# An antibody interface on a folate-pathway kinase

The site on 2-amino-4-hydroxy-6-hydroxymethyldihydropteridine pyrophosphokinase mixes charged side chains with hydrophobic ones, many of them on loops. A binder has to cover the greasy surfaces while giving partners to the charges it shields from water.

Target: MTRVYVSIGSNIEPDYHVRAAVRALRERFGELVVSPVYRNPAVGFDGNDFYNLAVGFDTDLEPEALADWFRELEAKYGRRRGEGKFAARTLDLDLLTWDQAVIDRPGLRLPRDEILRYAFVLKPLADIAGDEHHPELHRSYRDLWADFQGEHEGMTRLELTP

Starting antibody Fv: VH: QVQLQQSGAELVKPGASVKISCKASGVTDNGLIFNWVKQRPGKGLEWIGQILILFGFPNYNGKFKGKATLTADKSSSTAYMQLSSLSSEDSAVYFCAREFQAEGVPMLVYWGQGTSVTVSS VL: DIQMTQTTSSLSASLGDRVTISCRASQDVEGYLNWYQQKPDGTVKLLIYYADFLLSGVPSRFSGSGSGTDYSLTISNLEQEDIATYFCQQYDMGRSTFGGGTKLEIK

This is the structural model for those sequences.
């Protein structure tokens, strides 16, 4: 069993889709650690607000098998009739970490760079894994969040419990 | 208004190294992500890599590993790129660009003026 | 690494024309594709992000479309100021790749 952390995002019917994603993960992998859900406003461009959260669980699956499972789940919800290209963005699941592995090969990069780049990835991860360390920087996610000074104005915590 | 000012043109000999800079102004936010892009005369744009200035964490196009070294000075909001073992193929204009994101999509909104590097015998 | 191909390197069109520039990825990029304009003076500007979202301030005659491996930039009602080279750019896992560019000239 390996501890993994996953980022979840949705900008089309996001309440429904984040609930559906968490339910599917719970059914497949059992007990989850689920972060607060955050809303991120569209940044002056045409687009819907995103909901973002992080989920942790234990699995025997290798990173590639996890990625394949996430694509299948995305396809199931991303094929809503009549939504066009917004349907391809209805649900995003990204593997952030697979234990302390550092992997850099075609099609697979862990830990994901998005952890250090985006408040909507780092904050939820720090909420549920604050004492754990980034595999490359060797600093806790709580400390990384405390030092984070990138764009996060307008990100708000929701009272949604998926 | 964000502005990116790059260091001036460089004329260098084969085998030498050069370090060029990109300074951000008009920004109080220390979460800057700088991207570097190469353009040879009459050619397209080629991504070299990026650096997360806040943590000093670089990410490279594999083609440029060993050729380019990205560093940053957080206190001056300045990114640097060192090019080593220069050859004629390194003669190009080098752009820095500041990443901006919407909906988790990185995009290069602000571009520097470019730094011309000429490698000649 | 993902390869981005713009098979048309140069394109000539008349003012008022509708022009479509194509970009093909070597694998599914899930809409993580941006379009840039480089003017003759070398200035680079973002036009379109995430396949079809128009950046604020960009004229509405520009539009993006596509999914999977095939993407397009369309310029309707071509104007003199649209003389430029157009690049697609893909983002994947903290890495980026540009297409080779399509130079647009007004006849």
């Amino acid at each position: 069993m390996t501890r993994v952390y996953v980022s979840i995002g949705s900008n089309i019917e996001p309440d429904y889709h984040v609930r559906a994603a968490v339910r599917a993960l719970r059914e497949r992998f059992g007990e989850l650690v689920v972060s607060p859900v955050y809303r991120n406003p569209a940044v002056g461009f045409d687009g819907n607000d995103f909901y973002n959260l992080a989920v942790g669980f234990d699995t025997d699956l290798e990173p590639e098998a996890l990625a394949d499972w996430f694509r299948e789940l995305e396809a199931k919800y991303g094929r809503r009739r009549g939504e066009g290209k917004f349907a391809a963005r209805t649900l995003d699941l990204d593997l952030l970490t697979w234990d302390q592995a550092v992997i850099d090969r075609p099609g697979l990069r862990l830990p994901r760079d998005e952890i250090l780049r985006y408040a909507f990835v780092l904050k939820p991860l720090a909420d549920i894994a604050g004492d754990e360390h980034h595999p490359e920087l060797h600093r806790s996610y709580r400390d990384l969040w405390a030092d984070f000074q990138g764009e996060h104005e307008g990100m708000t915590r929701l009272e949604l419990t998926p | 208004q964000v502005q990116l000012q790059q260091s001036g043109a460089e004329l260098v000999k084969p085998g030498a190294s050069v370090k060029i800079s990109c300074k951000a102004s008009g920004v109080t936010d220390n979460g800057l992500i700088f991207n570097w892009v190469k353009q040879r005369p009459g050619k397209g744009l080629e991504w070299i890599g990026q650096i997360l200035i806040l943590f000093g964490f670089p990410n490279y196009n594999g083609k440029f590993k060993g050729k380019a070294t990205l560093t940053a000075d957080k206190s001056s909001s300045t990114a640097y790129m060192q090019l080593s073992s220069l050859s004629s193929e390194d003669s190009a204009v080098y752009f820095c660009a500041r990443e901006f994101q919407a909906e988790g999509v990185p995009m290069l909104v602000y571009w520097g003026q470019g730094t011309s590097v000429t490698v000649s015998s | 690494d993902i390869q981005m191909t713009q098979t048309t390197s140069s394109l000539s069109a008349s003012l008022g024309d509708r022009v479509t520039i194509s970009c093909r990825a070597s694998q599914d990029v899930e809409g993580y594709l941006n379009w840039y304009q480089q003017k003759p003076d070398g200035t680079v500007k973002l036009l379109i992000y995430y396949a079809d979202f128009l950046l604020s301030g960009v004229p509405s005659r520009f539009s993006g479309s596509g999914s999977g491996t095939d993407y397009s930039l369309t310029i309707s009602n071509l104007e003199q100021e649209d003389i430029a080279t157009y690049f697609c750019q893909q983002y994947d896992m903290g890495r980026s790749t540009f297409g080779g560019g399509t130079k647009l000239e007004i006849k």

H: and L: mark the antibody's heavy and light chains, and target residues have no prefix. Numbering is sequential along each chain. All structures and outcomes here are computed predictions, untested by experiment. Each mutant is made from and compared with the incumbent, the best design so far.

## The heavy-chain edge and the surroundings of R117

Relative to the incumbent, H:D29Y greatly weakens the predicted association. The aspartate in CDR-H1 lies near the like-charged E151, so removing it might seem helpful. The mutant has no reliably modelled pose, however, and the contacts cannot explain the loss.

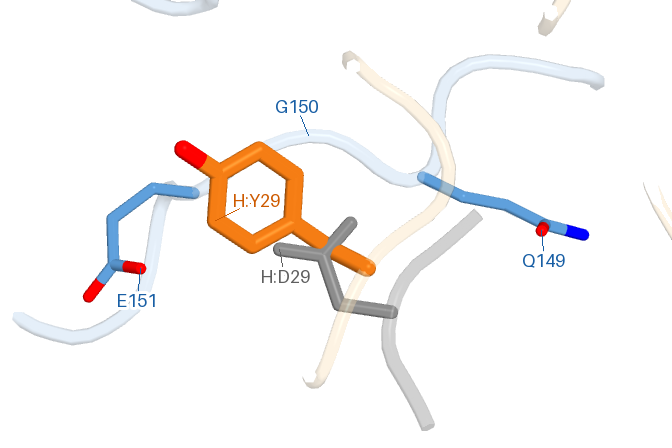
H:D29Y near Q149, G150 and E151, with the old side chain gray, the new one orange and target residues blue. In every panel, a dashed line is a polar contact in that particular model; a bond that most other predictions lack is treated as absent in the text.

The H:L54N/L:G94L mutant looks like a far worse binder in the prediction. H:L54 rests against F148, while L:G94 grazes D113 and R117. With no trustworthy pose, lost hydrophobic contact and crowding by the new leucine both remain conjectures.

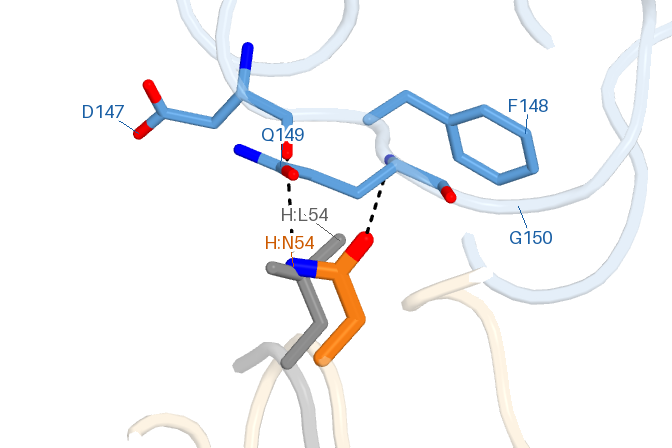
H:L54N beside D147, F148 and Q149.

H:E99L/L:Y91N is one to drop, predicted to bind far worse. Both original residues hold R117, H:E99 by a salt bridge and L:Y91 by a hydrogen bond and packing. The mutant cannot be placed with confidence, plausibly because the arginine loses a countercharge and an aromatic neighbor together.

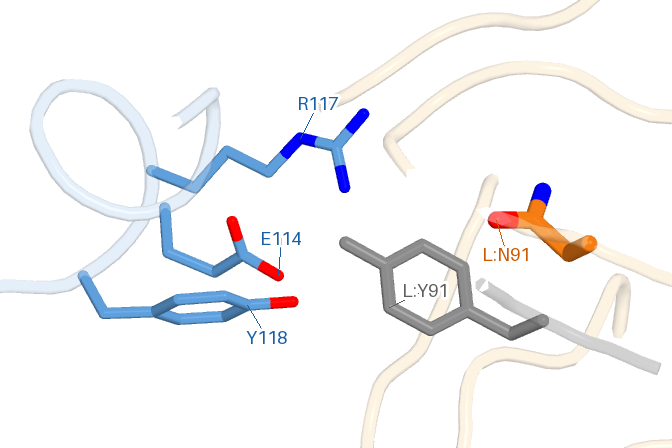
L:Y91N with E114, R117 and Y118.

Against the target, H:G31N/L:E30D is predicted to perform better, and it becomes the incumbent. Where glycine made no lasting contact, H:N31 hydrogen-bonds to the R117 backbone and lies against G150. Nearby, L:Y91 gains a hydrogen bond to D113 as H:N59 loses its own. Neither acid at L:30 steadily touches the target here, which points to the asparagine, though the pair is not separated.

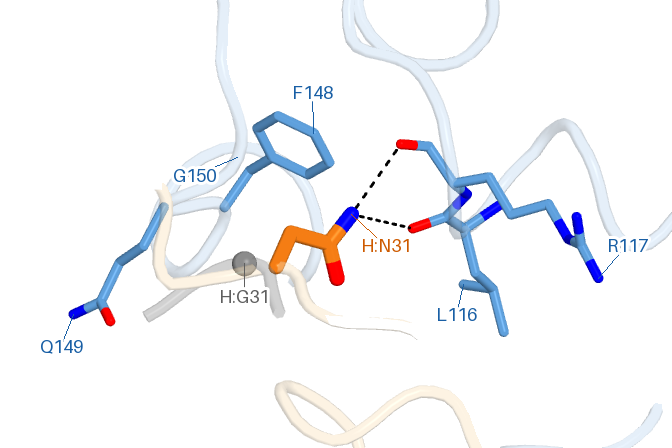
H:G31N among R117, F148 and G150.

## CDR-H3 and its neighbors

With H:E103Y/L:M93H, predicted binding stays about where it is, and the incumbent remains. H:E103 bonds to R89 through its backbone. The tyrosine instead settles against A42, F45, G47 and F50 and bonds to the backbone from F45 to G47. Meanwhile, L:H93 keeps methionine's contacts with G107 and R112 but loses L108 and R109, so a gain and a loss may cancel.

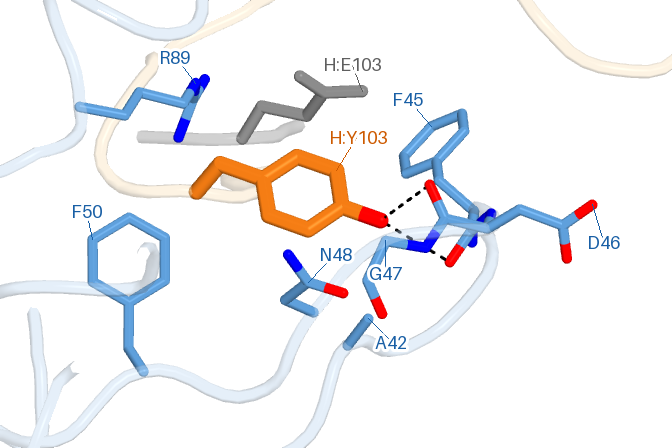
H:E103Y with A42, F45, G47, F50 and R89.

H:L52W/H:E103D weakens the modelled association relative to the incumbent. Tryptophan extends leucine's contact with L116 to D113 and R117, and aspartate adds bonds to the V43 and F45 backbone. L:Y32 loses its hydrogen bond to R89, but otherwise the contacts give little reason for the decline.

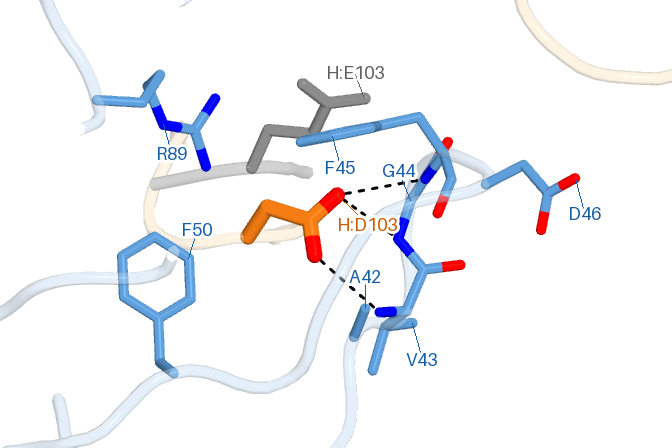
H:E103D near V43, F45 and R89.

H:G104K looks like a better binder in the model and is carried forward. Glycine offered no steady contact, whereas lysine forms a salt bridge with D94 and lies along Y118 and F120. It probably suits the spot because its hydrocarbon stem can pass the rings while its amine reaches the acid. L:Y49 and L:Y50 also gain hydrogen bonds, to the G44 backbone and R89, although H:Q101 and L:Y91 lose theirs to Y118 and R117.

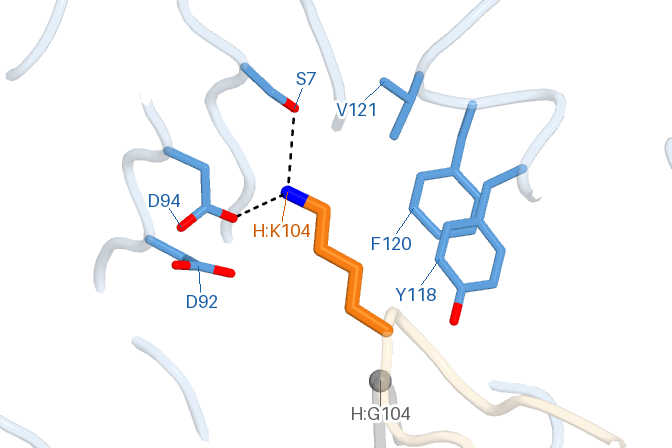
H:G104K with D92, D94, Y118 and F120.

## The light-chain loops and CDR-H2

L:G31S/L:Y91G is dropped, with worse predicted binding. The original residues only brush F86 and R117, respectively, and neither replacement holds a contact. Other light-chain contacts with G44, F45 and L108 disappear, suggesting that the tyrosine's bulk or the glycine's flexibility helps position the surrounding loops.

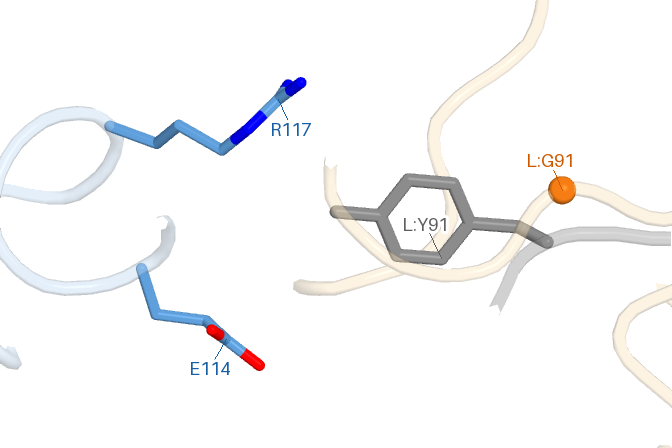
L:Y91G beside E114 and R117.

H:F55V/H:N59P performs far worse than the incumbent in the prediction. H:F55 sits in a hydrophobic patch of L116, L137, L144 and F148, which valine apparently cannot reach. Proline also removes the hydrogen bond from H:N59 to R109 and may distort the backbone, so the blame cannot be divided.

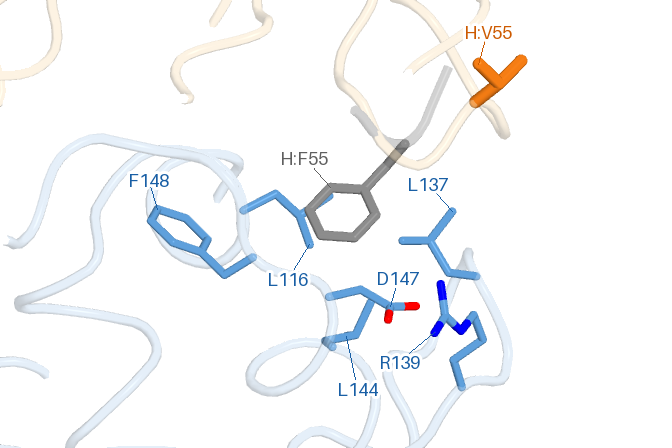
H:F55V facing L116, L137, L144 and F148.

With H:F55I/L:F53H, computed binding goes down sharply. Isoleucine retains only L116 from that patch, and L:H53 trades phenylalanine's contacts with F45 and A87 for F86. H:F57 also slips from E136. The paired substitution clouds matters, but hydrophobicity alone seems insufficient at H:55 without the ring's reach.

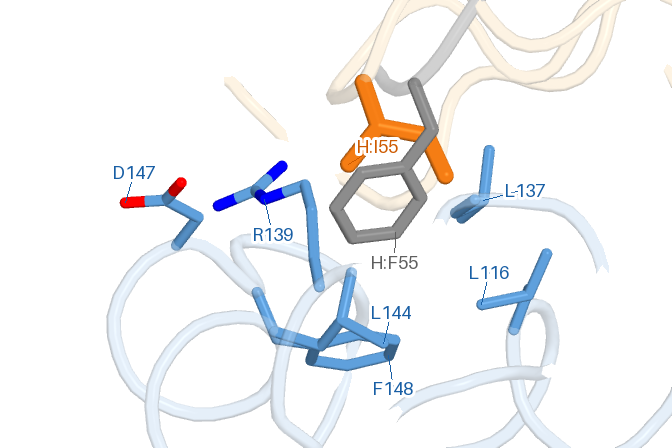
H:F55I with L116, L137, L144 and F148.

L:G31L leaves the predicted association essentially unaltered and is not kept. A glancing contact with F86 becomes an equally faint one with G84 and K85, so the leucine seems to find nowhere to bury itself.

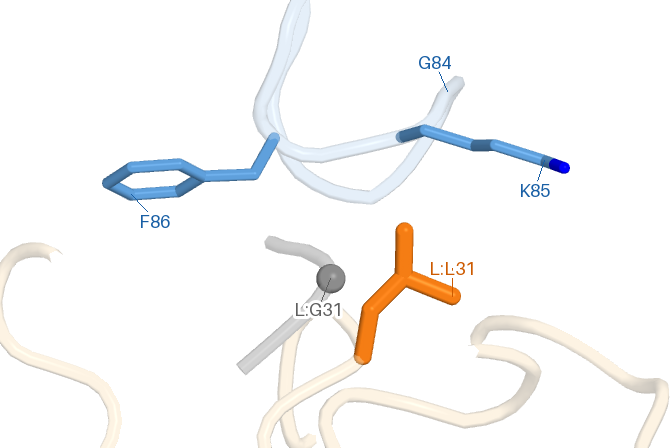
L:G31L alongside G84, K85 and F86.

## Around R109, D113 and the F45 loop

H:I33Q/H:N59D looks neither better nor worse in the model, so the incumbent stands. Aspartate turns the hydrogen bond with R109 into a salt bridge, but glutamine only skims R117, where isoleucine was packed. Better charge pairing may be offset by poorer packing.

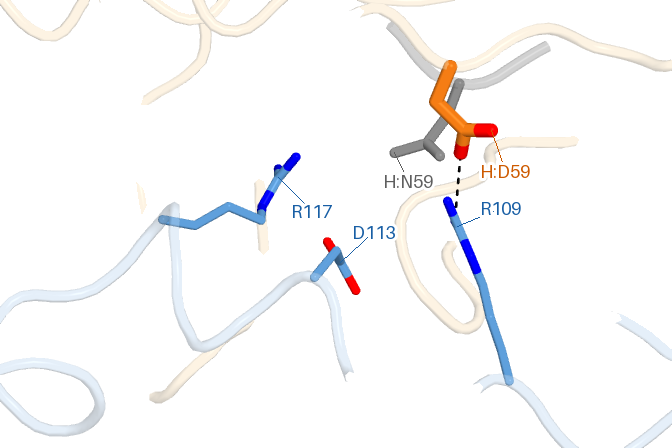
H:N59D with R109, D113 and R117.

H:A102I/L:F53N brings no predicted gain or loss and is set aside. The H:102 contact shifts from F45 to G44, while L:N53 exchanges packing against F45 and A87 for a hydrogen bond to K85. A ring at L:53 thus appears dispensable here, which casts suspicion on H:F55I in the earlier pair.

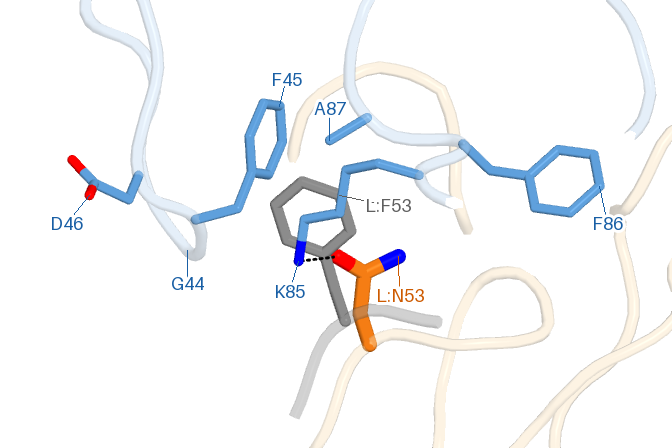
L:F53N near F45, K85 and A87.

H:I33W/L:G94S is computed to perform better against the target and becomes the incumbent. Tryptophan keeps isoleucine's contact with R117 and extends to D113. Serine hydrogen-bonds to D113, which glycine merely grazed, and touches R109. A broad ring and a small hydroxyl plausibly complement these charged side chains, though either could supply most of the gain.

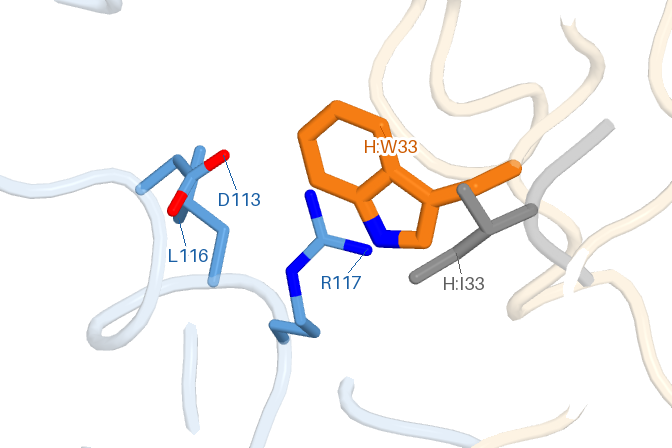
H:I33W beside D113, L116 and R117.

With H:F57Y/H:E103Y, predicted binding goes up, and both substitutions are kept. H:Y57 preserves the packing against L116, H134, E136 and L137 while adding hydrogen bonds to R109 and E136. H:Y103 occupies much the same pocket as the incumbent's glutamate, lined by A42, F45, F50, F86 and F120. It keeps the backbone pairing with V43 and gains a bond to N52. An aromatic ring should suit that lining, but H:E103Y brought no net gain alongside L:M93H, so the partner substitution or the changed background may matter.

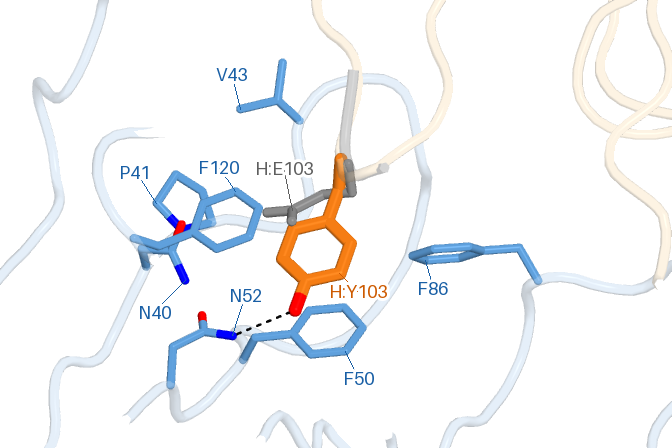
H:E103Y among V43, F50, N52, F86 and F120.

Relative to the incumbent, H:Q101H/L:M93L does not appreciably alter the predicted association and is not adopted. Histidine keeps glutamine's packing against R117, adds a hydrogen bond to it and touches Y118. Leucine retains methionine's contacts except L108, and H:N59 switches from R109 to D113. These look like roughly even exchanges.

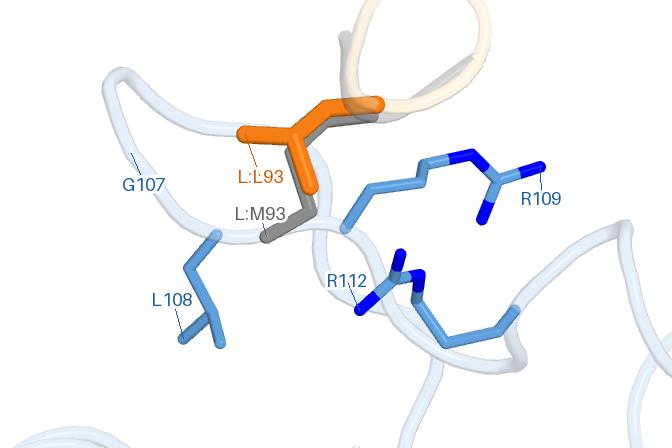
L:M93L with G107, L108, R109 and R112.

## The assembled interface

The best design carries H:G31N/H:I33W/H:F57Y/H:E103Y/H:G104K and L:E30D/L:G94S. Its interface is confidently modelled, and it is predicted to bind far better than the starting antibody.

Final design: VH: QVQLQQSGAELVKPGASVKISCKASGVTDNNLWFNWVKQRPGKGLEWIGQILILFGYPNYNGKFKGKATLTADKSSSTAYMQLSSLSSEDSAVYFCAREFQAYKVPMLVYWGQGTSVTVSS VL: DIQMTQTTSSLSASLGDRVTISCRASQDVDGYLNWYQQKPDGTVKLLIYYADFLLSGVPSRFSGSGSGTDYSLTISNLEQEDIATYFCQQYDMSRSTFGGGTKLEIK

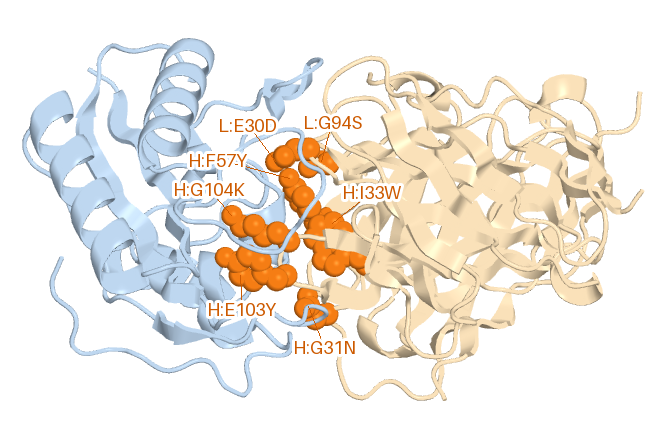
The final complex, with the target pale blue, the binder pale orange and side chains that differ from the start as orange spheres.

The predictions favor a CDR-H3 that matches both charge and aromatic surface. Lysine at H:104, which pairs with D92 and D94 in the final model, is the only gain traced to a single substitution, and tyrosine at H:103 fills the phenylalanine-rich pocket beside it. In CDR-H2, they favor phenylalanine at H:55 against the leucine patch and a hydrogen-bonding ring at H:57.

Around D113 and R117, the preferred arrangement has an acid at H:99, aromatics at H:33 and L:91, and small polar side chains at H:31 and L:94, although this evidence comes from paired substitutions. The changes to avoid are shrinking H:55, stripping R117 of its partners and placing tyrosine at H:29. H:L54N/L:G94L and H:L52W/H:E103D are also disfavored, the latter showing that extra contacts alone do not ensure better predicted binding.